Designing a minibinder for an HTH marR-type domain-containing protein

Target, an HTH marR-type domain-containing protein: MAIKETELIKLFFRTKPVRMLVTLKKGPKYATQVSKEIDCTYSHTIKLLDEFEELNLVTFKKQGRIKIINLTEDGEDLAHSVEGTLMKLSRIREKNKEE

Starting binder: DFKKELSKRLDKYMAIYDELIKNEPENAELFKEAKKVAKAAKRMLEKFADEEEEDDKKKKKIGLNIIIAMIQFKIIMELLEQ

The predicted pose of the binder on its target:
């Protein structure tokens, strides 16, 4: 859907969503862990996670009073692509800097 | 209108990369690779906008490539600030 793709593209105009995606690629996490790893306030982290859920990038699993955040299949596909790009750029940068 | 904004952003990225290749030749390989990604994303964007009927996988792939080009630009700009 063009509207969904538009909102998804707009989300990644910002930098913190990229960090969140990379963090969640590492495995399921609690919101407090995500907040720490992306260096963002808890309140802002929750808001960003809600945006990810609306776009079907994450799901929440409630275990008692705690929410565990997981990437969906769509979230995993995007995270994999972003991680691959980061690794490629790092390899090129290291080659240019070497001894 | 959103298509035009994205196309303009991708053109801007490519122009900045061209300047960087000229002004920072020691990092030219990095900028050339990033330019290729932006160029491919723009070509896909142009094809997408012409057809209303596209399968969902194709639409998703086009969106993904645009996002990757944008992320690459952000990462490269951050690296140059260091």
């Amino acid at each position: 859907m063009a509207i969904k793709e538009t909102e998804l593209i707009k989300l990644f105009f910002r930098t913190k969503p990229v960090r969140m995606l990379v963090t969640l690629k590492k495995g399921p996490k609690y919101a407090t862990q995500v907040s720490k790893e992306i260096d963002c306030t808890y309140s802002h982290t929750i808001k960003l996670l809600d945006e990810f859920e609306e776009l079907n990038l994450v799901t929440f699993k409630k275990q008692g009073r705690i929410k565990i955040i997981n990437l969906t299949e769509d979230g995993e596909d995007l995270a994999h692509s972003v991680e691959g790009t980061l690794m490629k750029l790092s390899r090129i940068r290291e080659k240019n800097k070497e001894e | 209108d959103f298509k035009k904004e994205l196309s303009k952003r991708l053109d801007k990225y490519m122009a900045i990369y061209d300047e960087l290749i000229k002004n920072e030749p020691e990092n030219a390989e990095l900028f050339k690779e990033a330019k290729k990604v932006a160029k491919a994303a723009k070509r896909m964007l142009e094809k997408f906008a012409d057809e209303e009927e596209e399968d969902d996988k194709k639409k998703k792939k086009i969106g993904l490539n645009i996002i990757i080009a944008m992320i690459q630009f952000k990462i490269i700009m951050e690296l140059l600030e260091q």

Every structure and binding outcome described here is computed, and none is measured.

1. The swap L64D is predicted to be harmless, with binding about level with the start. Leu64, in the binder's third helix, rests against target Leu78. Aspartate gives up that hydrophobic contact and sits near the like charge of target Glu5, while the salt bridges from binder Glu33 to target Lys88 and binder Lys60 to target Asp74 disappear. That so little changes suggests these contacts contribute little here. The starting binder is retained.

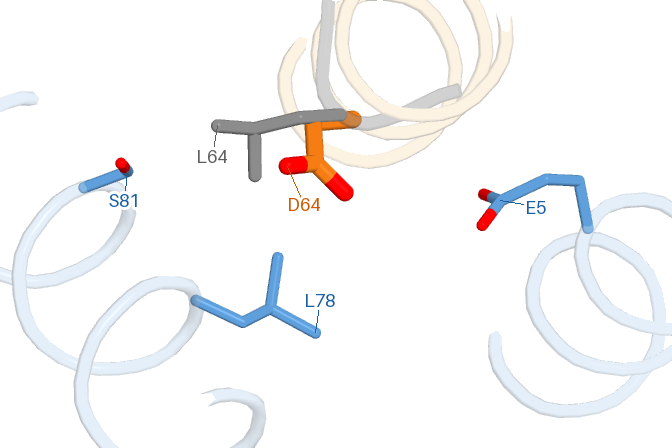
L64D beside target Glu5, Leu78 and Ser81, with the old side chain gray, the new one orange and target residues blue. Dashes in these pictures mark polar contacts in a single prediction; the discussion ignores those that don't recur across predictions.

2. With I71A, predicted binding is stronger. Ile71, also in the third helix, lies against target Phe12, Val18 and Val82, whereas alanine reaches only Val18. Nearby, binder Lys74 gains a contact with target Thr15. A smaller side chain may let the helix settle more comfortably onto this hydrophobic patch, even though it touches less. This becomes the best design so far.

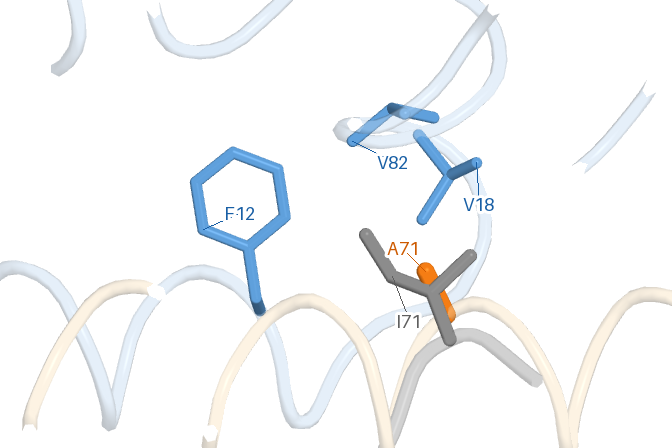
I71A with target Phe12, Val18 and Val82.

3. E78D gives a predicted loss. Binder Glu78, toward the end of the third helix, forms a salt bridge with target Arg19, and the shorter aspartate forms it too. Elsewhere, binder Lys60 loses its bridge to target Asp74, but that also happened without penalty in design 1, so the contacts offer no clear explanation. Glu78 stays.

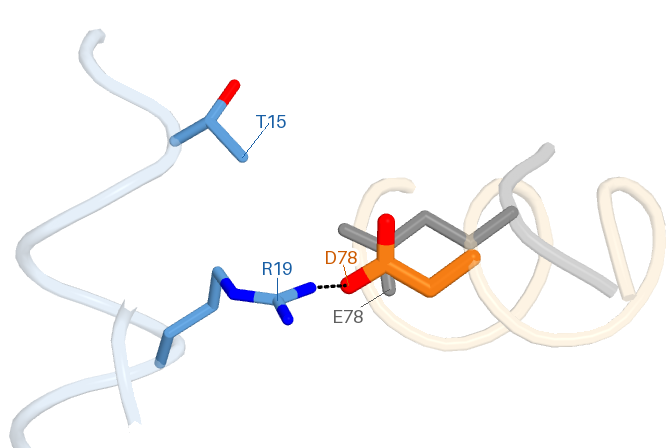
E78D with target Thr15 and Arg19.

4. Together, L6K and A71V are predicted to be severely damaging. Beforehand, Leu6 in the binder's first helix touches target Ile9 and Phe13, and Ala71 touches target Val18. Afterward, the binder cannot be placed reliably on the target. Lysine may bring an unwelcome charge to a hydrophobic surface, or the branched valine may fit poorly where alanine sat. The two effects cannot be separated, and neither swap is kept.

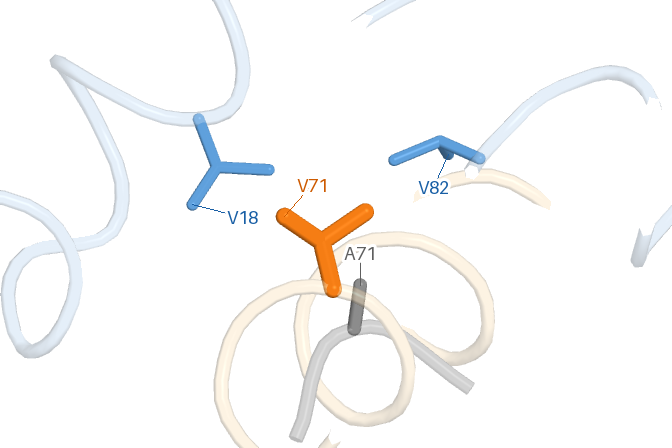
A71V with target Val18 and Val82.

5. Combining I75V with E78D makes a poorer predicted binder. Valine at binder position 75 preserves the isoleucine's contact with target Leu86, but Asp78 now has no lasting partner, so the salt bridge to target Arg19 is gone. Since E78D alone was already a predicted loss on this background, the result says little about valine. Design 2 remains the best design so far.

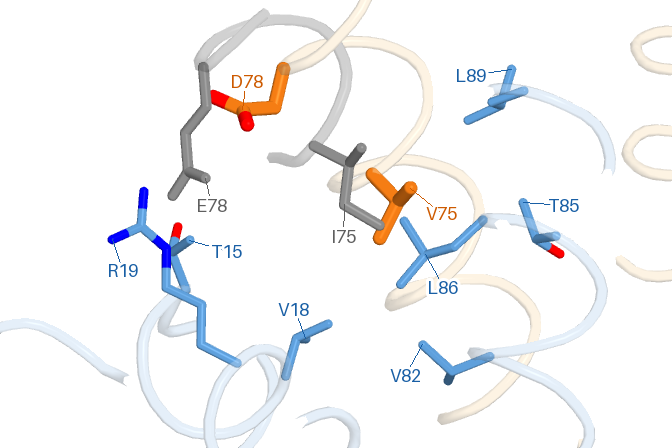
I75V and E78D with target Thr15, Val18, Arg19, Val82, Thr85, Leu86 and Leu89.

6. For R9Q with N27Y, predicted binding is weaker. Arg9, in the binder's first helix, lies against target Phe13, a contact that glutamine does not maintain. In a binder loop, Asn27 only grazes target Asn96, while tyrosine spreads over target Leu89, Ile92 and Arg93. Binder Met70 also loses touch with target Phe12. The new aromatic contacts may fail to offset the losses around the two phenylalanines, though neither swap is tested alone. Both are dropped.

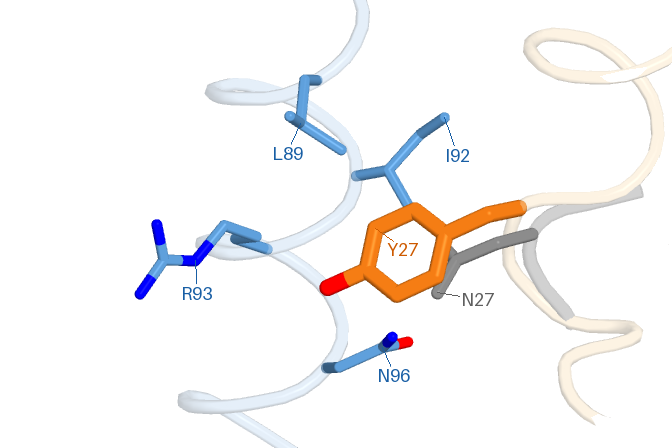
N27Y with target Leu89, Ile92, Arg93 and Asn96, the old binder laid onto the new pose.

7. The pair L45S and K74S is predicted to be advantageous. Leu45, in the binder's second helix, only brushes target Met1, and serine makes no persistent contact. Binder Lys74 hydrogen-bonds to the backbone of target Phe13 and touches Arg14 and Thr15; serine retains just Thr15.

Binder Arg9 now supplies a hydrogen bond to the Phe13 backbone, binder Phe48 meets target Glu5, and the backbone of binder Leu79 bonds to target Arg93, although binder Leu6 leaves target Ile9 and Phe13. Removing the long lysine may make room for Arg9, but the credit belongs to the pair. Both swaps join I71A in the best design so far.

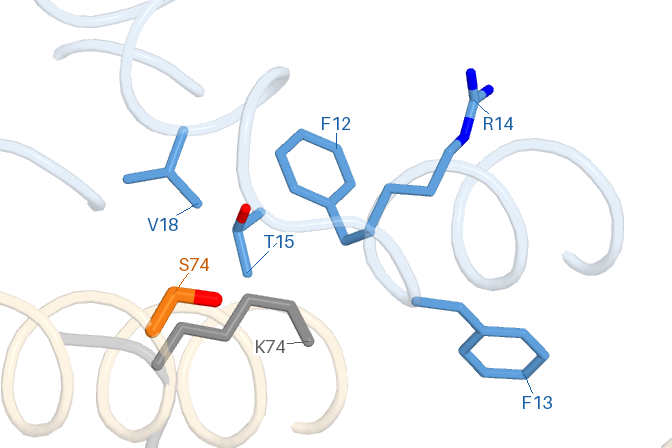
K74S with target Phe12, Phe13, Arg14, Thr15 and Val18.

8. I67M brings a large predicted loss. Ile67, in the middle of the binder's third helix, nestles among target Leu8, Ile9, Phe12 and Leu78. With methionine, no dependable arrangement of the complex emerges. Both residues are hydrophobic, so the likely issue is shape: a compact, branched side chain seems to fill this site in a way that a longer, flexible one does not. Ile67 is retained.

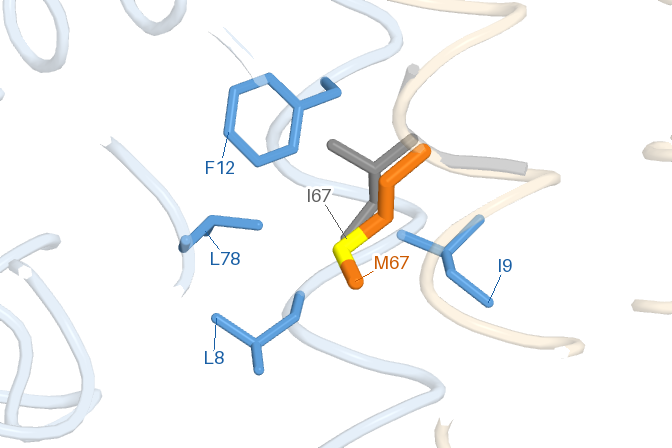
I67M with target Leu8, Ile9, Phe12 and Leu78.

9. E78A is predicted to be tolerated, with no appreciable change. Alanine removes the salt bridge between binder Glu78 and target Arg19 and puts no steady contact in its place. The glutamate's bridge therefore appears dispensable, perhaps because pairing charges near water gains little over leaving them solvated. Design 7 is still the best design so far.

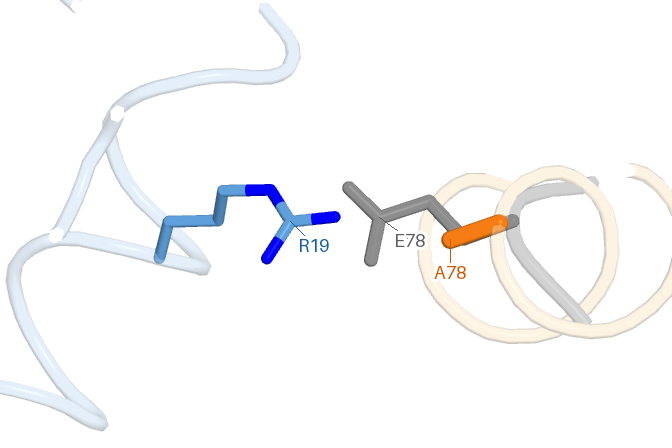
E78A with target Arg19.

10. Predicted binding is far weaker with I68E and L79Q. In the third helix, binder Ile68 covers target Ser81, Val82 and Thr85, while binder Leu79 lies along target Arg93 and hydrogen-bonds to it through the backbone. The variant has no trustworthy docked position. Burying a glutamate where isoleucine sat would be costly, and glutamine offers less hydrophobic surface than leucine, so either could be responsible. Neither is carried forward.

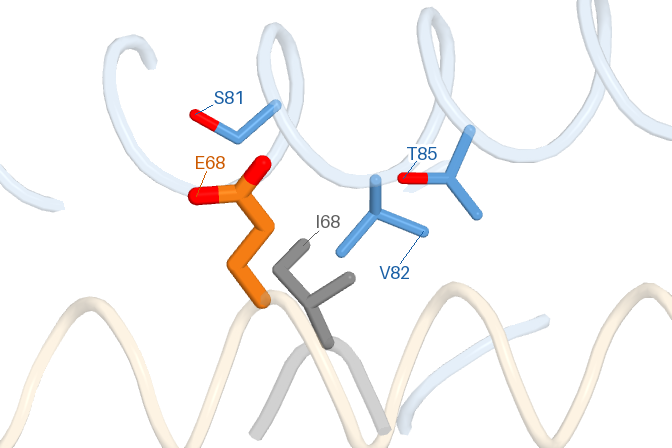
I68E with target Ser81, Val82 and Thr85, the variant laid onto the earlier design's pose.

11. E26Q with L64Y is predicted to be harmless, but no improvement. Binder loop position 26 only skims target Asn96 as either residue. Binder Leu64 by now has slight contact with target Leu78 and Ser81, whereas tyrosine lies against target Asp77 and Leu78 and hydrogen-bonds to the backbone of Asp74. The bond from binder Leu79 to target Arg93 is lost. Taken with design 1, this suggests that position 64 is permissive. The swaps are not kept.

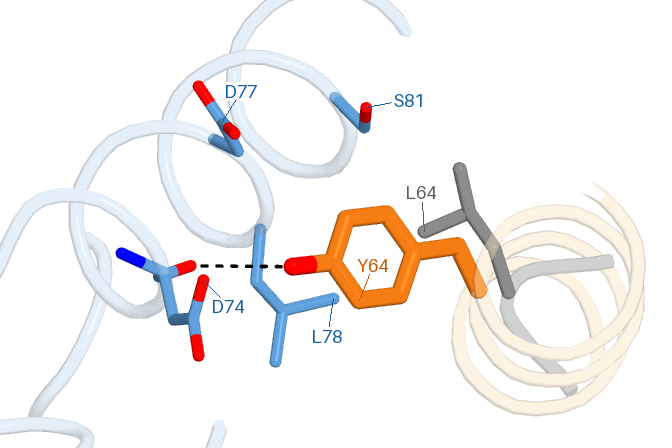
L64Y with target Asp74, Asp77, Leu78 and Ser81.

12. The swap A71L is predicted to be very harmful. Binder Ala71 sits against target Val18 and Val82, and with leucine there the binder finds no convincing placement. Space is probably limited at this spot. The original isoleucine could be accommodated, so shape or the surrounding swaps may matter as well as size, but alanine fares best of the residues tried. It stays.

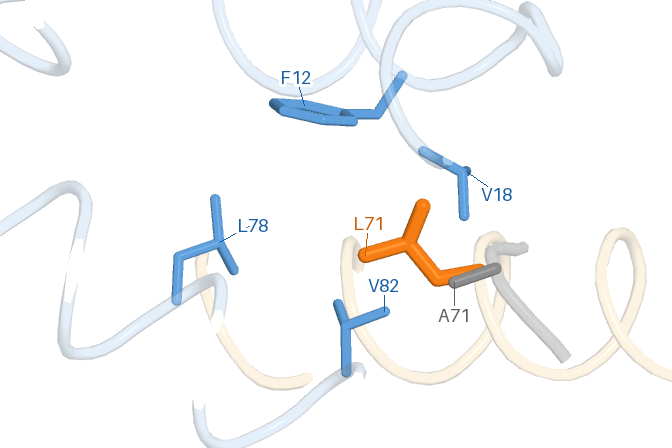
A71L with target Phe12, Val18, Leu78 and Val82.

13. E78D, now made on design 7, yields a better predicted binder. Aspartate keeps the glutamate's salt bridge to target Arg19, and the only other change is that binder Phe2 loses contact with target Phe13. The contacts do not explain the gain. The same swap was a predicted loss before L45S and K74S, so its effect seems to depend on the background, possibly on the residue a helical turn away at 74. This is the new best design so far.

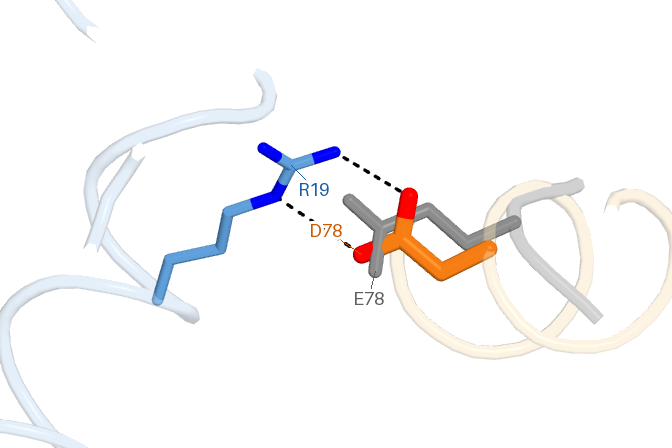
E78D with target Arg19.

14. N27Y and G63F together cause a steep predicted loss. Binder Tyr27 rests on target Asn96, which asparagine only approached. In the third helix, Gly63 has marginal contact with target Glu5 and Ile9, and phenylalanine presses against both. Meanwhile binder Arg9 loses its hydrogen bond to target Phe13, and binder Glu29 and Glu33 leave target Ile92. The added bulk may shift the binder out of register, though it is unclear which ring is responsible. Both are discarded.

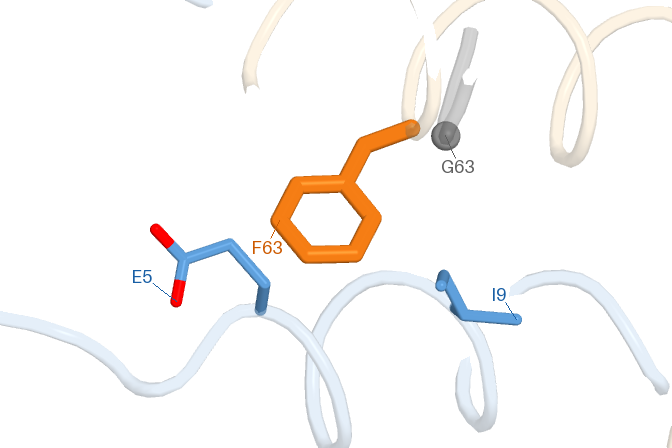
G63F with target Glu5 and Ile9.

15. K60H with S74R is predicted to be damaging. Binder Lys60, early in the third helix, hardly reaches target Glu5, while histidine touches it and forms a hydrogen bond. Binder Arg74 contacts target Thr15 and Val18, as serine did. Other contacts appear, but binder Glu29 and Glu33 again part from target Ile92. A long, positive side chain at 74 may be a poor fit, in keeping with design 7, but neither design isolates that position. Design 13 stands.

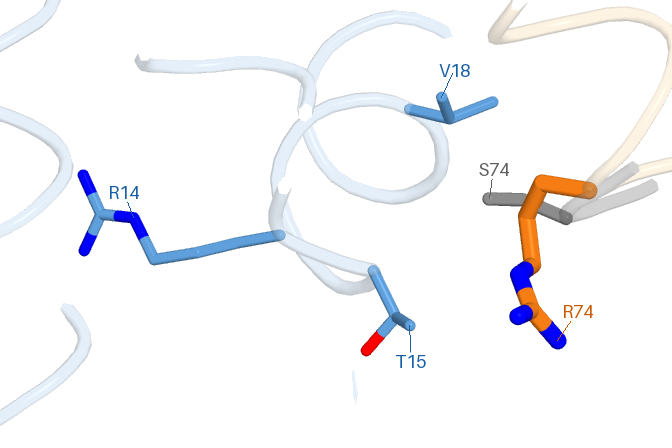
S74R with target Arg14, Thr15 and Val18.

16. With E29L and E33D, both in the binder's second helix, predicted binding is weaker. Glu29 lies against target Ile92, but leucine, despite being hydrophobic, does not hold that contact. Asp33 preserves the salt bridge to target Lys88 yet loses the glutamate's packing against Lys88 and Ile92. Binder Ile68 also loses contact with target Thr85. The glutamates may thus contribute through their carbon chains as well as their charge. Neither swap is kept.

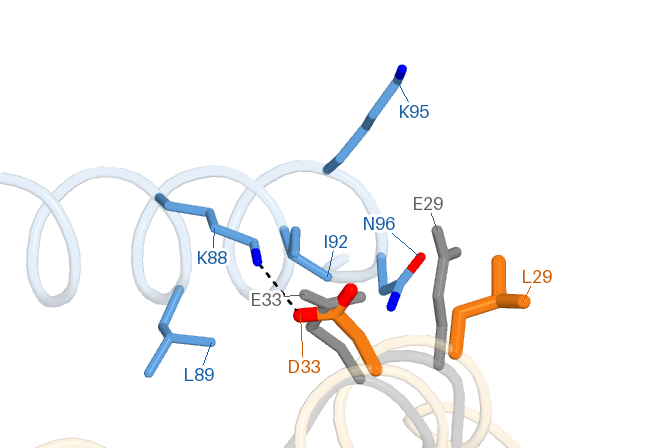
E29L and E33D with target Lys88, Leu89, Ile92, Lys95 and Asn96.

Design 13 is the best overall. It carries L45S, I71A, K74S and E78D, its interface is modelled with confidence, and its predicted binding is much stronger than that of the starting binder.

Final binder: DFKKELSKRLDKYMAIYDELIKNEPENAELFKEAKKVAKAAKRMSEKFADEEEEDDKKKKKIGLNIIIAMAQFSIIMDLLEQ

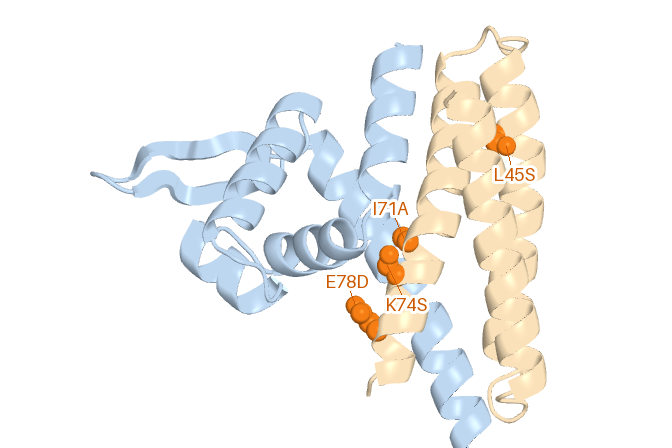
The final complex, with the target pale blue, the binder pale orange and the side chains that differ from the start as orange spheres.

The predictions favor a binder whose third helix lays well-fitted hydrophobic side chains along the target. Binder Ile67 sits against target Leu8, Ile9 and Phe12, where even methionine is disfavored, and alanine is preferred at binder position 71, facing target Val18 and Val82. The final model also places binder Ile68 on target Ser81, Val82 and Thr85, binder Met70 on target Phe12 and Phe13, binder Ile75 on target Val18, Leu86 and Leu89, and binder Leu79 on target Arg93.

Around this core, the favored arrangement has a small serine at binder position 74, binder Arg9 bonded to the backbone of target Phe13, and binder Glu29 and Glu33 against target Ile92, though the evidence for these comes from paired swaps. Aspartate at binder position 78, opposite target Arg19, is favored only in the background containing Ser45 and Ser74. Binder position 64 accepts quite different side chains.

The predictions argue against leucine at binder position 71 and, less directly, against polar replacements for the binder's Ile68 and Leu79 or aromatic rings at its positions 27 and 63. For this target, they reward a close fit more than added contacts.